The target is a plasmid stabilization protein from Hyphomicrobiales: MIYYLLPRAEEDIEQIGDYLAERSPPAAARLVEAFHEKWLRLTHFPHLGIEREDIMPGIQHVVVADYVALYRVTEEGIEIVRVFHGHRHITAGHL

The starting antibody Fv, numbered sequentially along each chain: VH: EVQLQQSGPELVKPGASVKISCKASGYTKKSYGVNWVKQSHGKSLEWIGNIYPESGKTSYNQKFKGKATLTVDKSSTTAYMELRSLTSEDSAVYYCTRRGPLIYFIHYWGQGTTLTVSS VL: DIVMTQSHKFMSTSVGDRVSITCKASQDINGLLAWYQQKPGQSPKLLIYSAFMRHTGVPDRFTGSGSGTDFTFTISSVQAEDLAVYYCQQREDDPQTFGGGTKLEIK

Here is the predicted structure of the unmutated complex.
């Protein structure tokens, strides 16, 4: 099983990383590594996350640091849909 | 596709100064720092410093403080490195570099600028 | 400064062989290590970052591993085009520092 990020998820992570990197490039690198480690773990345990049917059928979330990553399990693998700051109220329109 | 184009080779006398340019083409962000790296014959790669094009903020390897000055022309997005008080020890290939999306390591490398300091 | 040590300056191998290049950091770098390939007359190219992450387009025969202070770059089946110098690099702390390089020669 593989993982892949939708373009919007890549943009989300890049925006987070860019903000952090201006202050601490090593901290930005570690955060992105933590995301990748979580994605890899999801490829072994696809249903590790919490179901978010309140947002959309088939959507689950996991937490990495102060962030919430929305994903779903597809025939091709783990699809990372979006990444938000953990206190944000998430709705279907955000997807 | 990001490409970094550096100015051409330099042959200079000891005591002179030189200014090397680095211009990005293709997609890049002003939030990405421009790093400079020295590669001497028979020695490894050495990180010189970093400059952020938008803010002009710099950071330097202590070994290169007073030797290298990093600047940027915000209007053209061209980065510059000036090397002063040149000696034969400054003869090397110099690279400008940038990171890519989601990669916080040196990723894009310019073609290199060969500097020869000869009496 | 964090010193990066590649103990072998030269390694000789044959096409199809498995080869491993080592890199040791003078202190823990929290996995923030990259591997670069520099072919003759070319700029370095990023192969591996964060110790094990293959950069886009890098063949599967190239892998990275290790943690703490000890890191390994492996080519599972060497090809003729793999003739290059390989550098490790840490970015845990400034100044970013590189290993001395390991030149891979093909018999």
């Amino acid at each position: 099983m593989i993982y892949y990020l939708l373009p919007r998820a890549e943009e989300d992570i890049e925006q987070i990383g860019d903000y952090l990197a201006e202050r601490s490039p090593p901290a930005a690198a570690r955060l992105v590594e933590a995301f990748h480690e979580k994605w890899l773990r999801l490829t072994h345990f696809p249903h590790l996350g919490i179901e978010r049917e309140d947002i959309m059928p088939g959507i689950q979330h996991v937490v990495v640091a102060d962030y919430v990553a929305l994903y779903r399990v597809t025939e091709e693998g783990i699809e990372i849909v979006r990444v938000f700051h953990g206190h944000r109220h998430i709705t279907a329109g955000h997807l | 596709e990001v490409q970094l184009q550096q100015s051409g080779p330099e042959l200079v006398k000891p005591g002179a100064s030189v200014k090397i340019s680095c211009k990005a083409s293709g997609y890049t962000k002003k939030s990405y720092g421009v790093n400079w790296v020295k590669q001497s014959h028979g020695k490894s790669l050495e990180w010189i410093g970093n400059i952020y094009p938008e803010s002009g903020k710099t950071s330097y390897n202590q070994k290169f403080k007073g030797k290298a000055t990093l600047t940027v022309d915000k209007s053209s997005t061209t980065a510059y490195m000036e090397l002063r008080s040149l000696t034969s020890e400054d003869s090397a290939v110099y690279y400008c570099t940038r990171r890519g999306p989601l990669i916080y390591f040196i990723h894009y490398w310019g073609q290199g600028t060969t500097l020869t300091v000869s009496s | 400064d964090i010193v990066m040590t590649q103990s072998h300056k030269f390694m000789s191998t044959s096409v199809g062989d498995r080869v491993s290049i080592t890199c040791k950091a003078s202190q823990d770098i929290n996995g923030l290590l990259a591997w670069y390939q520099q072919k003759p007359g070319q700029s370095p190219k990023l192969l591996i970052y964060s110790a094990f992450m293959r950069h886009t387009g890098v063949p599967d025969r190239f892998t990275g591993s290790g943690s703490g202070t000890d890191f390994t770059f492996t080519i599972s089946s060497v090809q003729a085009e793999d003739l290059a110098v390989y550098y490790c690099q840490q970015r845990e702390d400034d100044p970013q520092t590189f290993g001395g390089g390991t030149k891979l020669e093909i018999k």

All structures and binding effects here are computed predictions, not experimental findings.

Problem: Verdict on G to P at position 31 with L to Q at position 32, both in VL?

Solution: Predicted to be detrimental. In CDR-L1, G31 has no steady contact, while L32 packs against target P26 and R30. The variant cannot be placed reliably. Proline restricts the backbone and glutamine makes a nonpolar contact polar, so either could be responsible.

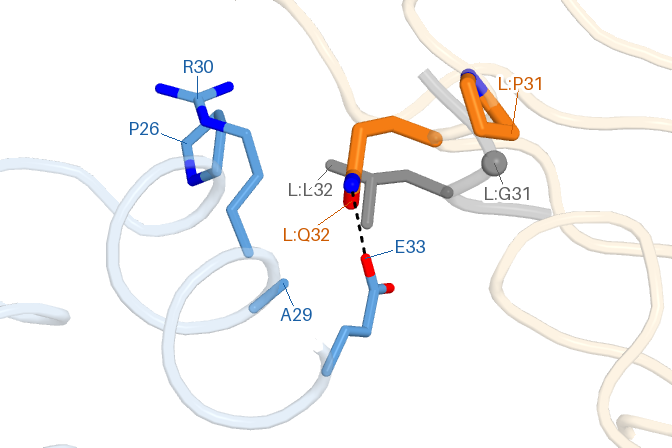
VL G to P at 31 and L to Q at 32 near target P26, A29, R30 and E33, with old side chains gray, new ones orange and target residues blue. These views use one predicted model apiece and draw its polar contacts as dashes; the text counts only contacts that most of the models share.

Problem: Is the interaction likely to be reinforced by L to Y at VL position 32?

Solution: No, it is predicted to be badly undermined. Leucine's packing on target P26 and R30 gives way to an uncertain binding mode. The site probably suits a compact nonpolar side chain better than a large ring.

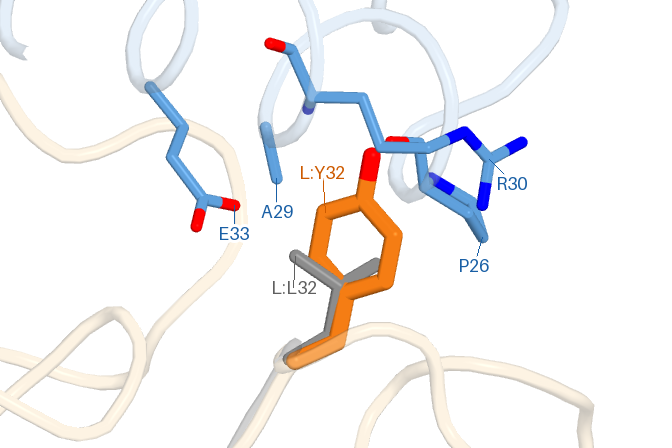
VL L to Y at 32, overlaid on the earlier pose, with target P26, A29, R30 and E33.

Problem: What does S to G at VL position 50 do to affinity?

Solution: It lowers predicted affinity sharply. This CDR-L2 serine rests against target E33, and without it no dependable pose emerges. Glycine removes the side chain and may loosen the loop.

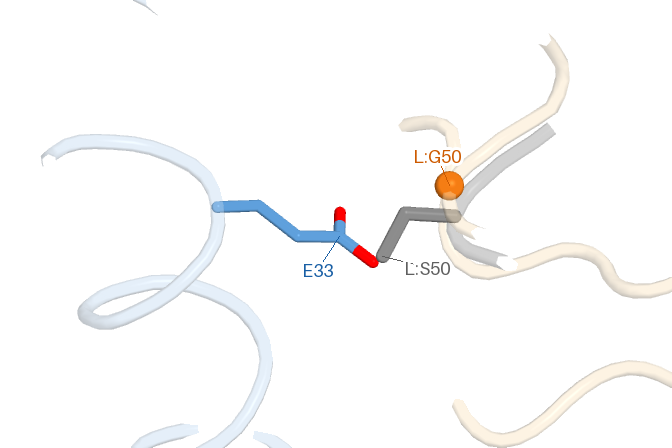
VL S to G at 50 beside target E33.

Problem: What happens to affinity when L to E at VH position 102 and R to K at VL position 91 are introduced?

Solution: Predicted affinity falls steeply. L102 in CDR-H3 packs on target I13 and E14, and R91 in CDR-L3 on target P25; the variant's placement is unresolved. Glutamate beside an acidic helix may be repelled, and lysine lacks arginine's flat tip, but their effects cannot be separated.

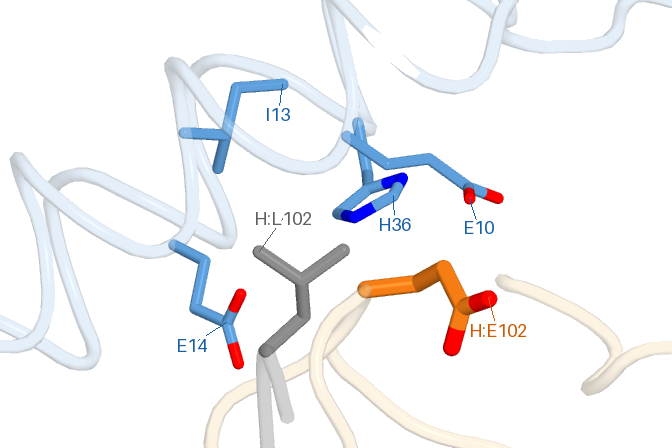
VH L to E at 102 with target E10, I13, E14 and H36.

Problem: Could you let me know whether Y to F at VH position 32 is likely to hurt the interaction?

Solution: Yes, it is predicted to hurt. This CDR-H1 tyrosine hydrogen-bonds to target E14, whereas the variant has no trustworthy pose. Phenylalanine lacks only the hydroxyl, which suggests that bond matters.

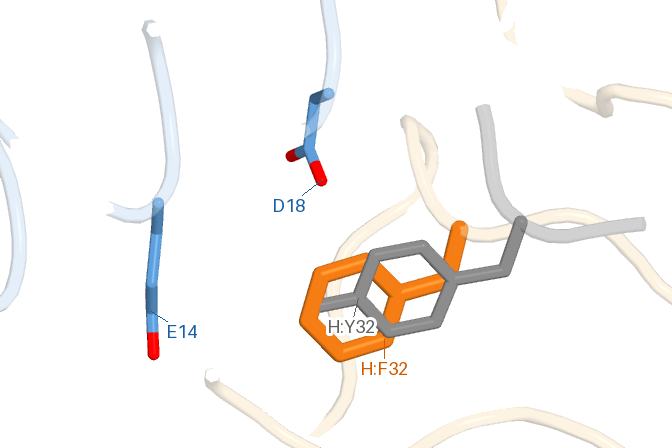
VH Y to F at 32 near target E14 and D18.

Problem: Up, down or flat: how does Y to Q at VH position 104 affect binding?

Solution: Far down, by prediction. This CDR-H3 ring lies across target G17, A21, A28, A29 and V32. With glutamine, the complex becomes uncertain. Such small, nonpolar residues probably need a broad ring to cover them.

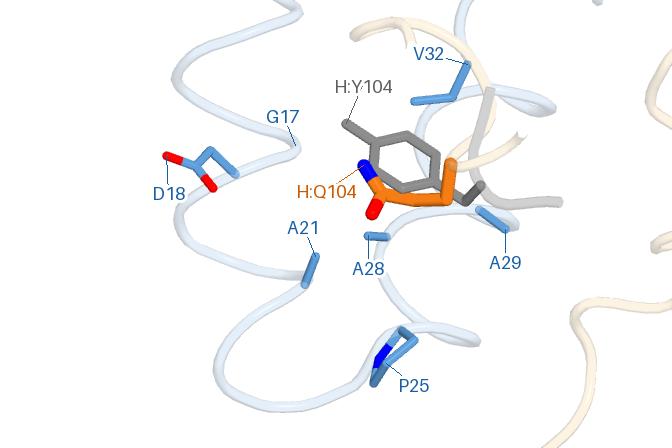
VH Y to Q at 104 with target G17, D18, A21, P25, A28, A29 and V32.

Problem: Verdict on K to R at VH position 29?

Solution: Predicted to be beneficial, and it becomes the running best. The CDR-H1 lysine packs on target E14 and forms salt bridges with E14 and D18. Arginine keeps these and adds E11, probably because its broad charged tip can engage several carboxylates. Target E14 also gains packing from VH Y32, a salt bridge from VH R99 and a backbone hydrogen bond from VH L102.

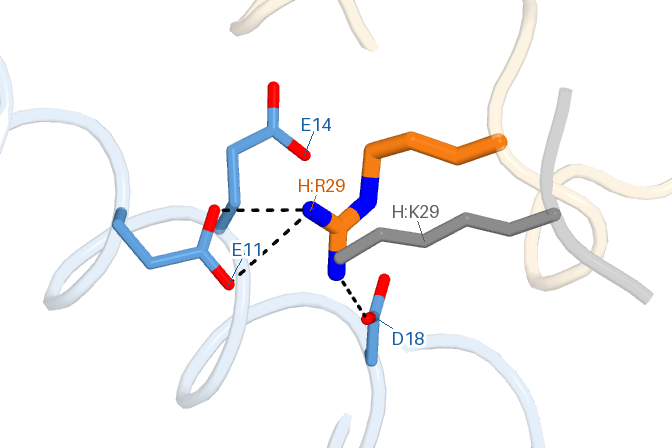
VH K to R at 29 with target E11, E14 and D18.

Problem: Is the interaction likely to be reinforced by R to V at VL position 91?

Solution: No, the prediction is much weaker binding than the running best. Arginine packs against target P25, and valine leaves the pose in doubt. A short, branched side chain may be unable to supply the same reach and surface.

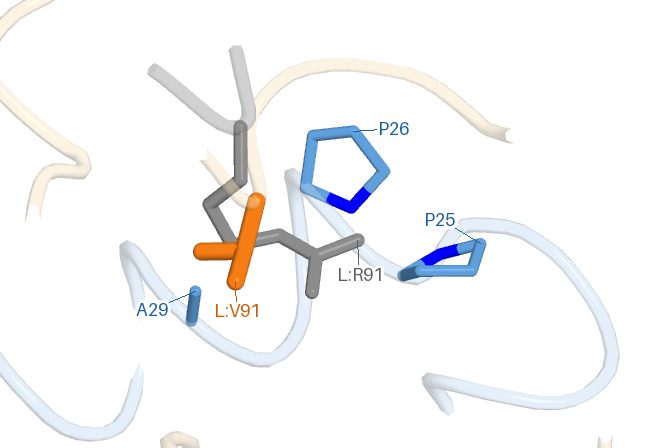
VL R to V at 91 near target P25, P26 and A29.

Problem: What does L to K at VL position 32 do to affinity?

Solution: It greatly lowers predicted affinity. In the running best, leucine packs on target P26, A29 and R30; with lysine, no convincing arrangement appears. A positive charge beside target R30 may be unwelcome, and all three replacements so far give up leucine's compact, nonpolar shape.

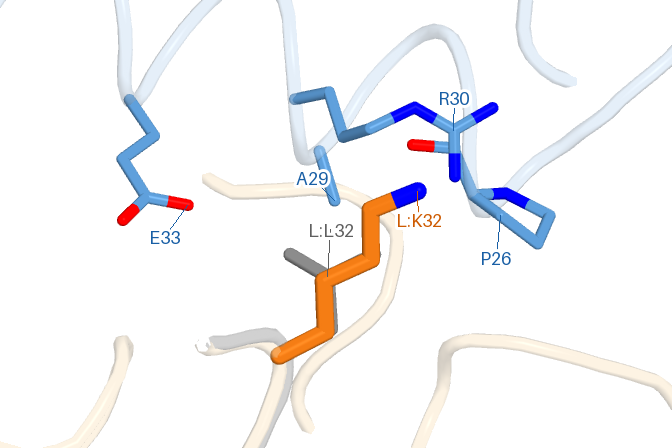
VL L to K at 32, overlaid on the earlier pose, with target P26, A29, R30 and E33.

Problem: What happens to affinity when Y to F at VH position 32 is introduced into the running best, which now carries VH R29?

Solution: Predicted affinity falls heavily. Tyrosine here both packs on target E14 and hydrogen-bonds to it, and phenylalanine again yields no reliable pose. The ring alone appears insufficient in either background.

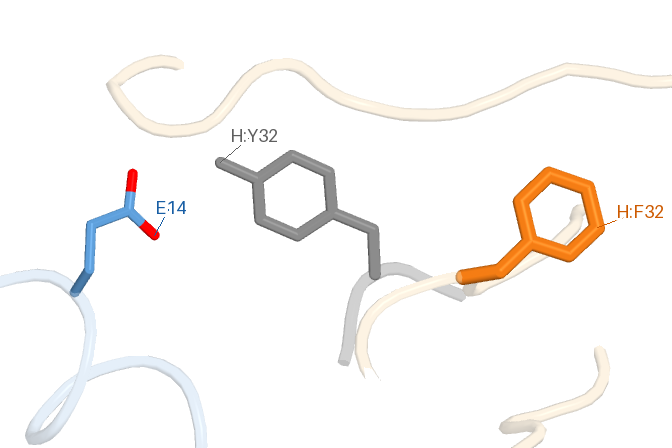
VH Y to F at 32, overlaid on the earlier pose, beside target E14.

Problem: Would you mind saying whether Y to N at VH position 52 with D to Y at VL position 93 is likely to hurt?

Solution: Yes, severely, in the prediction. Y52 in CDR-H2 hydrogen-bonds to the backbone of target A21 and packs on E22, while D93 in CDR-L3 only grazes target P26. The variant's placement is uncertain. Asparagine may be too short, or the new tyrosine too bulky.

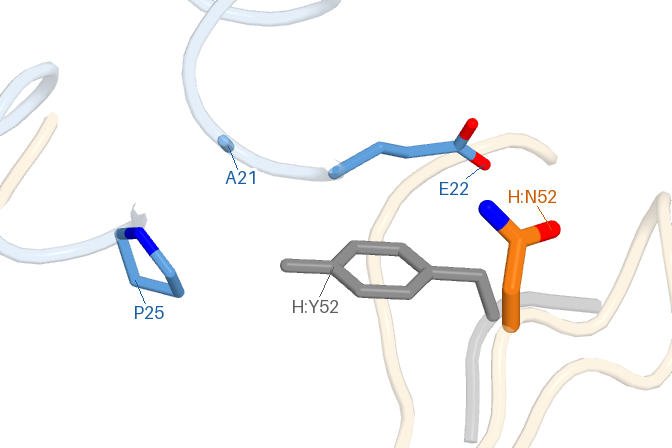
VH Y to N at 52, overlaid on the earlier pose, with target A21, E22 and P25.

Problem: Up, down or flat: how does S to Y at VL position 50 affect binding?

Solution: Predicted to go sharply down. Serine's contact with target E33 is replaced by no clear binding mode. Since glycine also fares badly, this spot seems to need a side chain, but a small one.

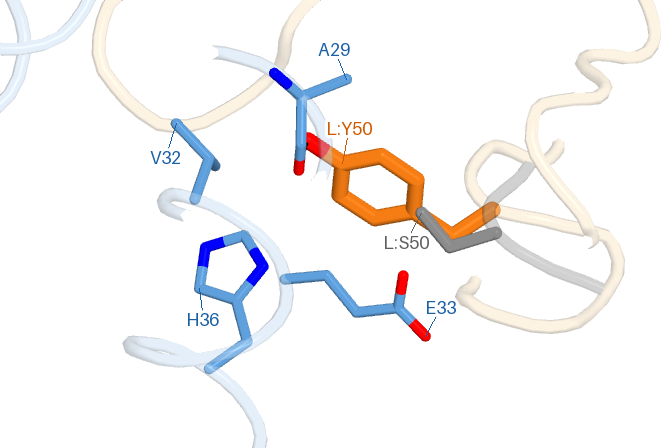
VL S to Y at 50 near target A29, V32, E33 and H36.

Problem: Verdict on E to Y at VL position 92?

Solution: Beneficial in the prediction, and it is carried forward. The CDR-L3 glutamate forms a salt bridge with target R30; tyrosine instead packs on that arginine and makes a backbone hydrogen bond to it. A ring against arginine may be worth more than an exposed charge pair.

Other contacts shift too. VH Y52 gains packing on target A21, and VL F52 on L40, while VL L32 trades P26 for E33. VL S50 stops packing on E33, and VH R29 loses its salt bridge to E14.

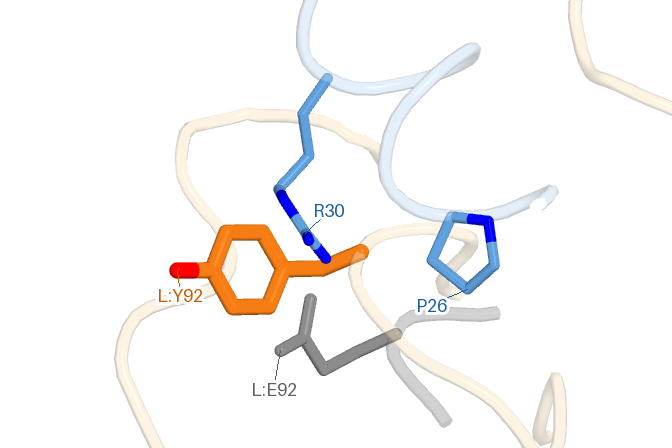
VL E to Y at 92 with target P26 and R30.

Problem: Is the interaction likely to be reinforced by S to N at VH position 31 with N to R at VL position 30?

Solution: Yes, it is predicted to be reinforced, and both swaps join the running best. VH N31 packs on and hydrogen-bonds to target D18, just as serine does. VL N30 merely brushes target E33 and E37, whereas the longer, positive arginine forms a salt bridge with E37 and a hydrogen bond to the backbone of target R30. These contacts could explain the gain, but neither swap is tested alone.

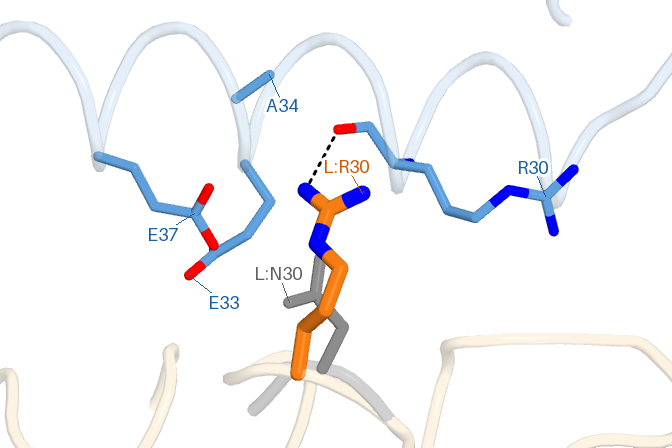
VL N to R at 30 with target R30, E33, A34 and E37.

Problem: What do I to F at VH position 106 and Q to V at VL position 96 do to affinity?

Solution: Nothing meaningful; predicted affinity holds steady, and the running best stays. Neither position, in CDR-H3 and CDR-L3 respectively, touches the target consistently before or after, which may explain the tolerance.

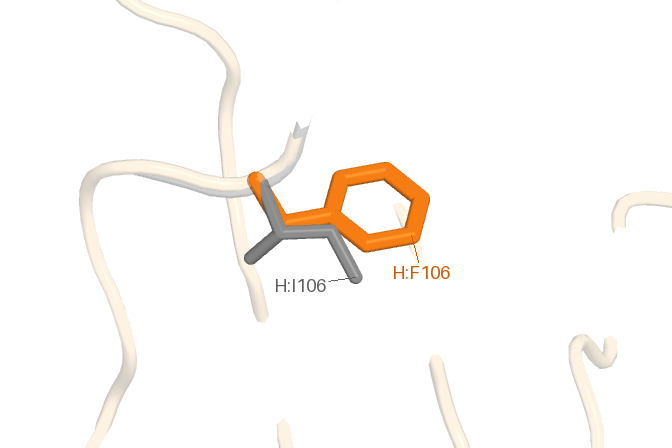
VH I to F at 106, with no target residue close enough to draw.

Problem: What happens to affinity when I to Q at VH position 103 is introduced?

Solution: Predicted affinity falls a long way. Neither side chain makes steady target contact, so direct contacts do not explain it. VH F105 gains packing on target A29, V32 and E33, but VH L102 loses its packing on E10 and I13, and VH Y32 its packing on E14. Isoleucine may help hold CDR-H3 in shape.

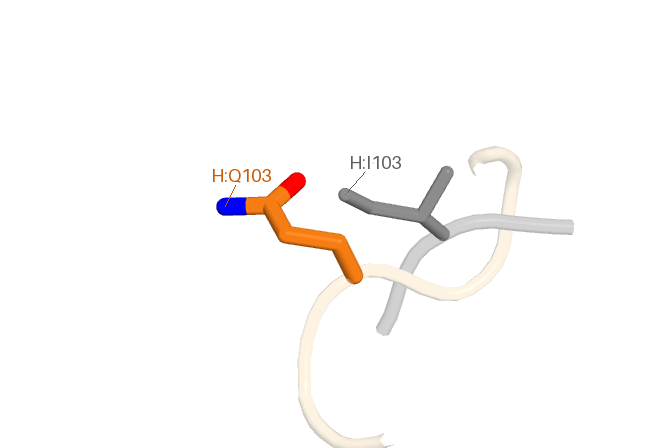
VH I to Q at 103, with no target residue close enough to draw.

The best design overall, predicted to bind far better than the start, carries VH R29 and N31 with VL R30 and Y92: VH: EVQLQQSGPELVKPGASVKISCKASGYTRKNYGVNWVKQSHGKSLEWIGNIYPESGKTSYNQKFKGKATLTVDKSSTTAYMELRSLTSEDSAVYYCTRRGPLIYFIHYWGQGTTLTVSS VL: DIVMTQSHKFMSTSVGDRVSITCKASQDIRGLLAWYQQKPGQSPKLLIYSAFMRHTGVPDRFTGSGSGTDFTFTISSVQAEDLAVYYCQQRYDDPQTFGGGTKLEIK

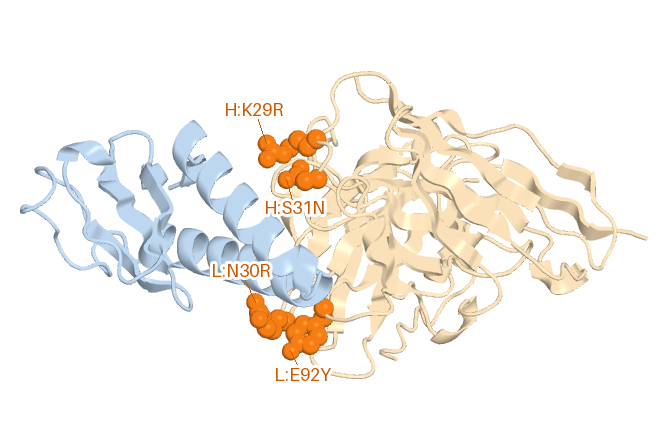
The final complex, with the target pale blue, the binder pale orange and side chains that differ from the start as orange spheres.

The predictions favor positive charges and hydrogen-bond donors along the target's acidic stretch of E11, E14 and D18, supplied by VH R29, N31, Y32 and R99. Nonpolar surfaces want covering: VH L102 on target I13, the ring of VH Y104 on A28, A29 and V32, VH Y52 on A21 and P25, and the long VL R91 over P25 and P26. Around target R30, they favor a compact leucine at VL 32 and a tyrosine at VL 92, with a small serine at VL 50 facing E33 and probably an arginine at VL 30 reaching E37.

They argue against removing the hydroxyl of VH Y32, shortening VL R91, resizing VL S50, and putting bulk or charge at VL 32. They also disfavor a polar glutamine at VH 104 or VH 103, even though the latter makes no steady contact with the target.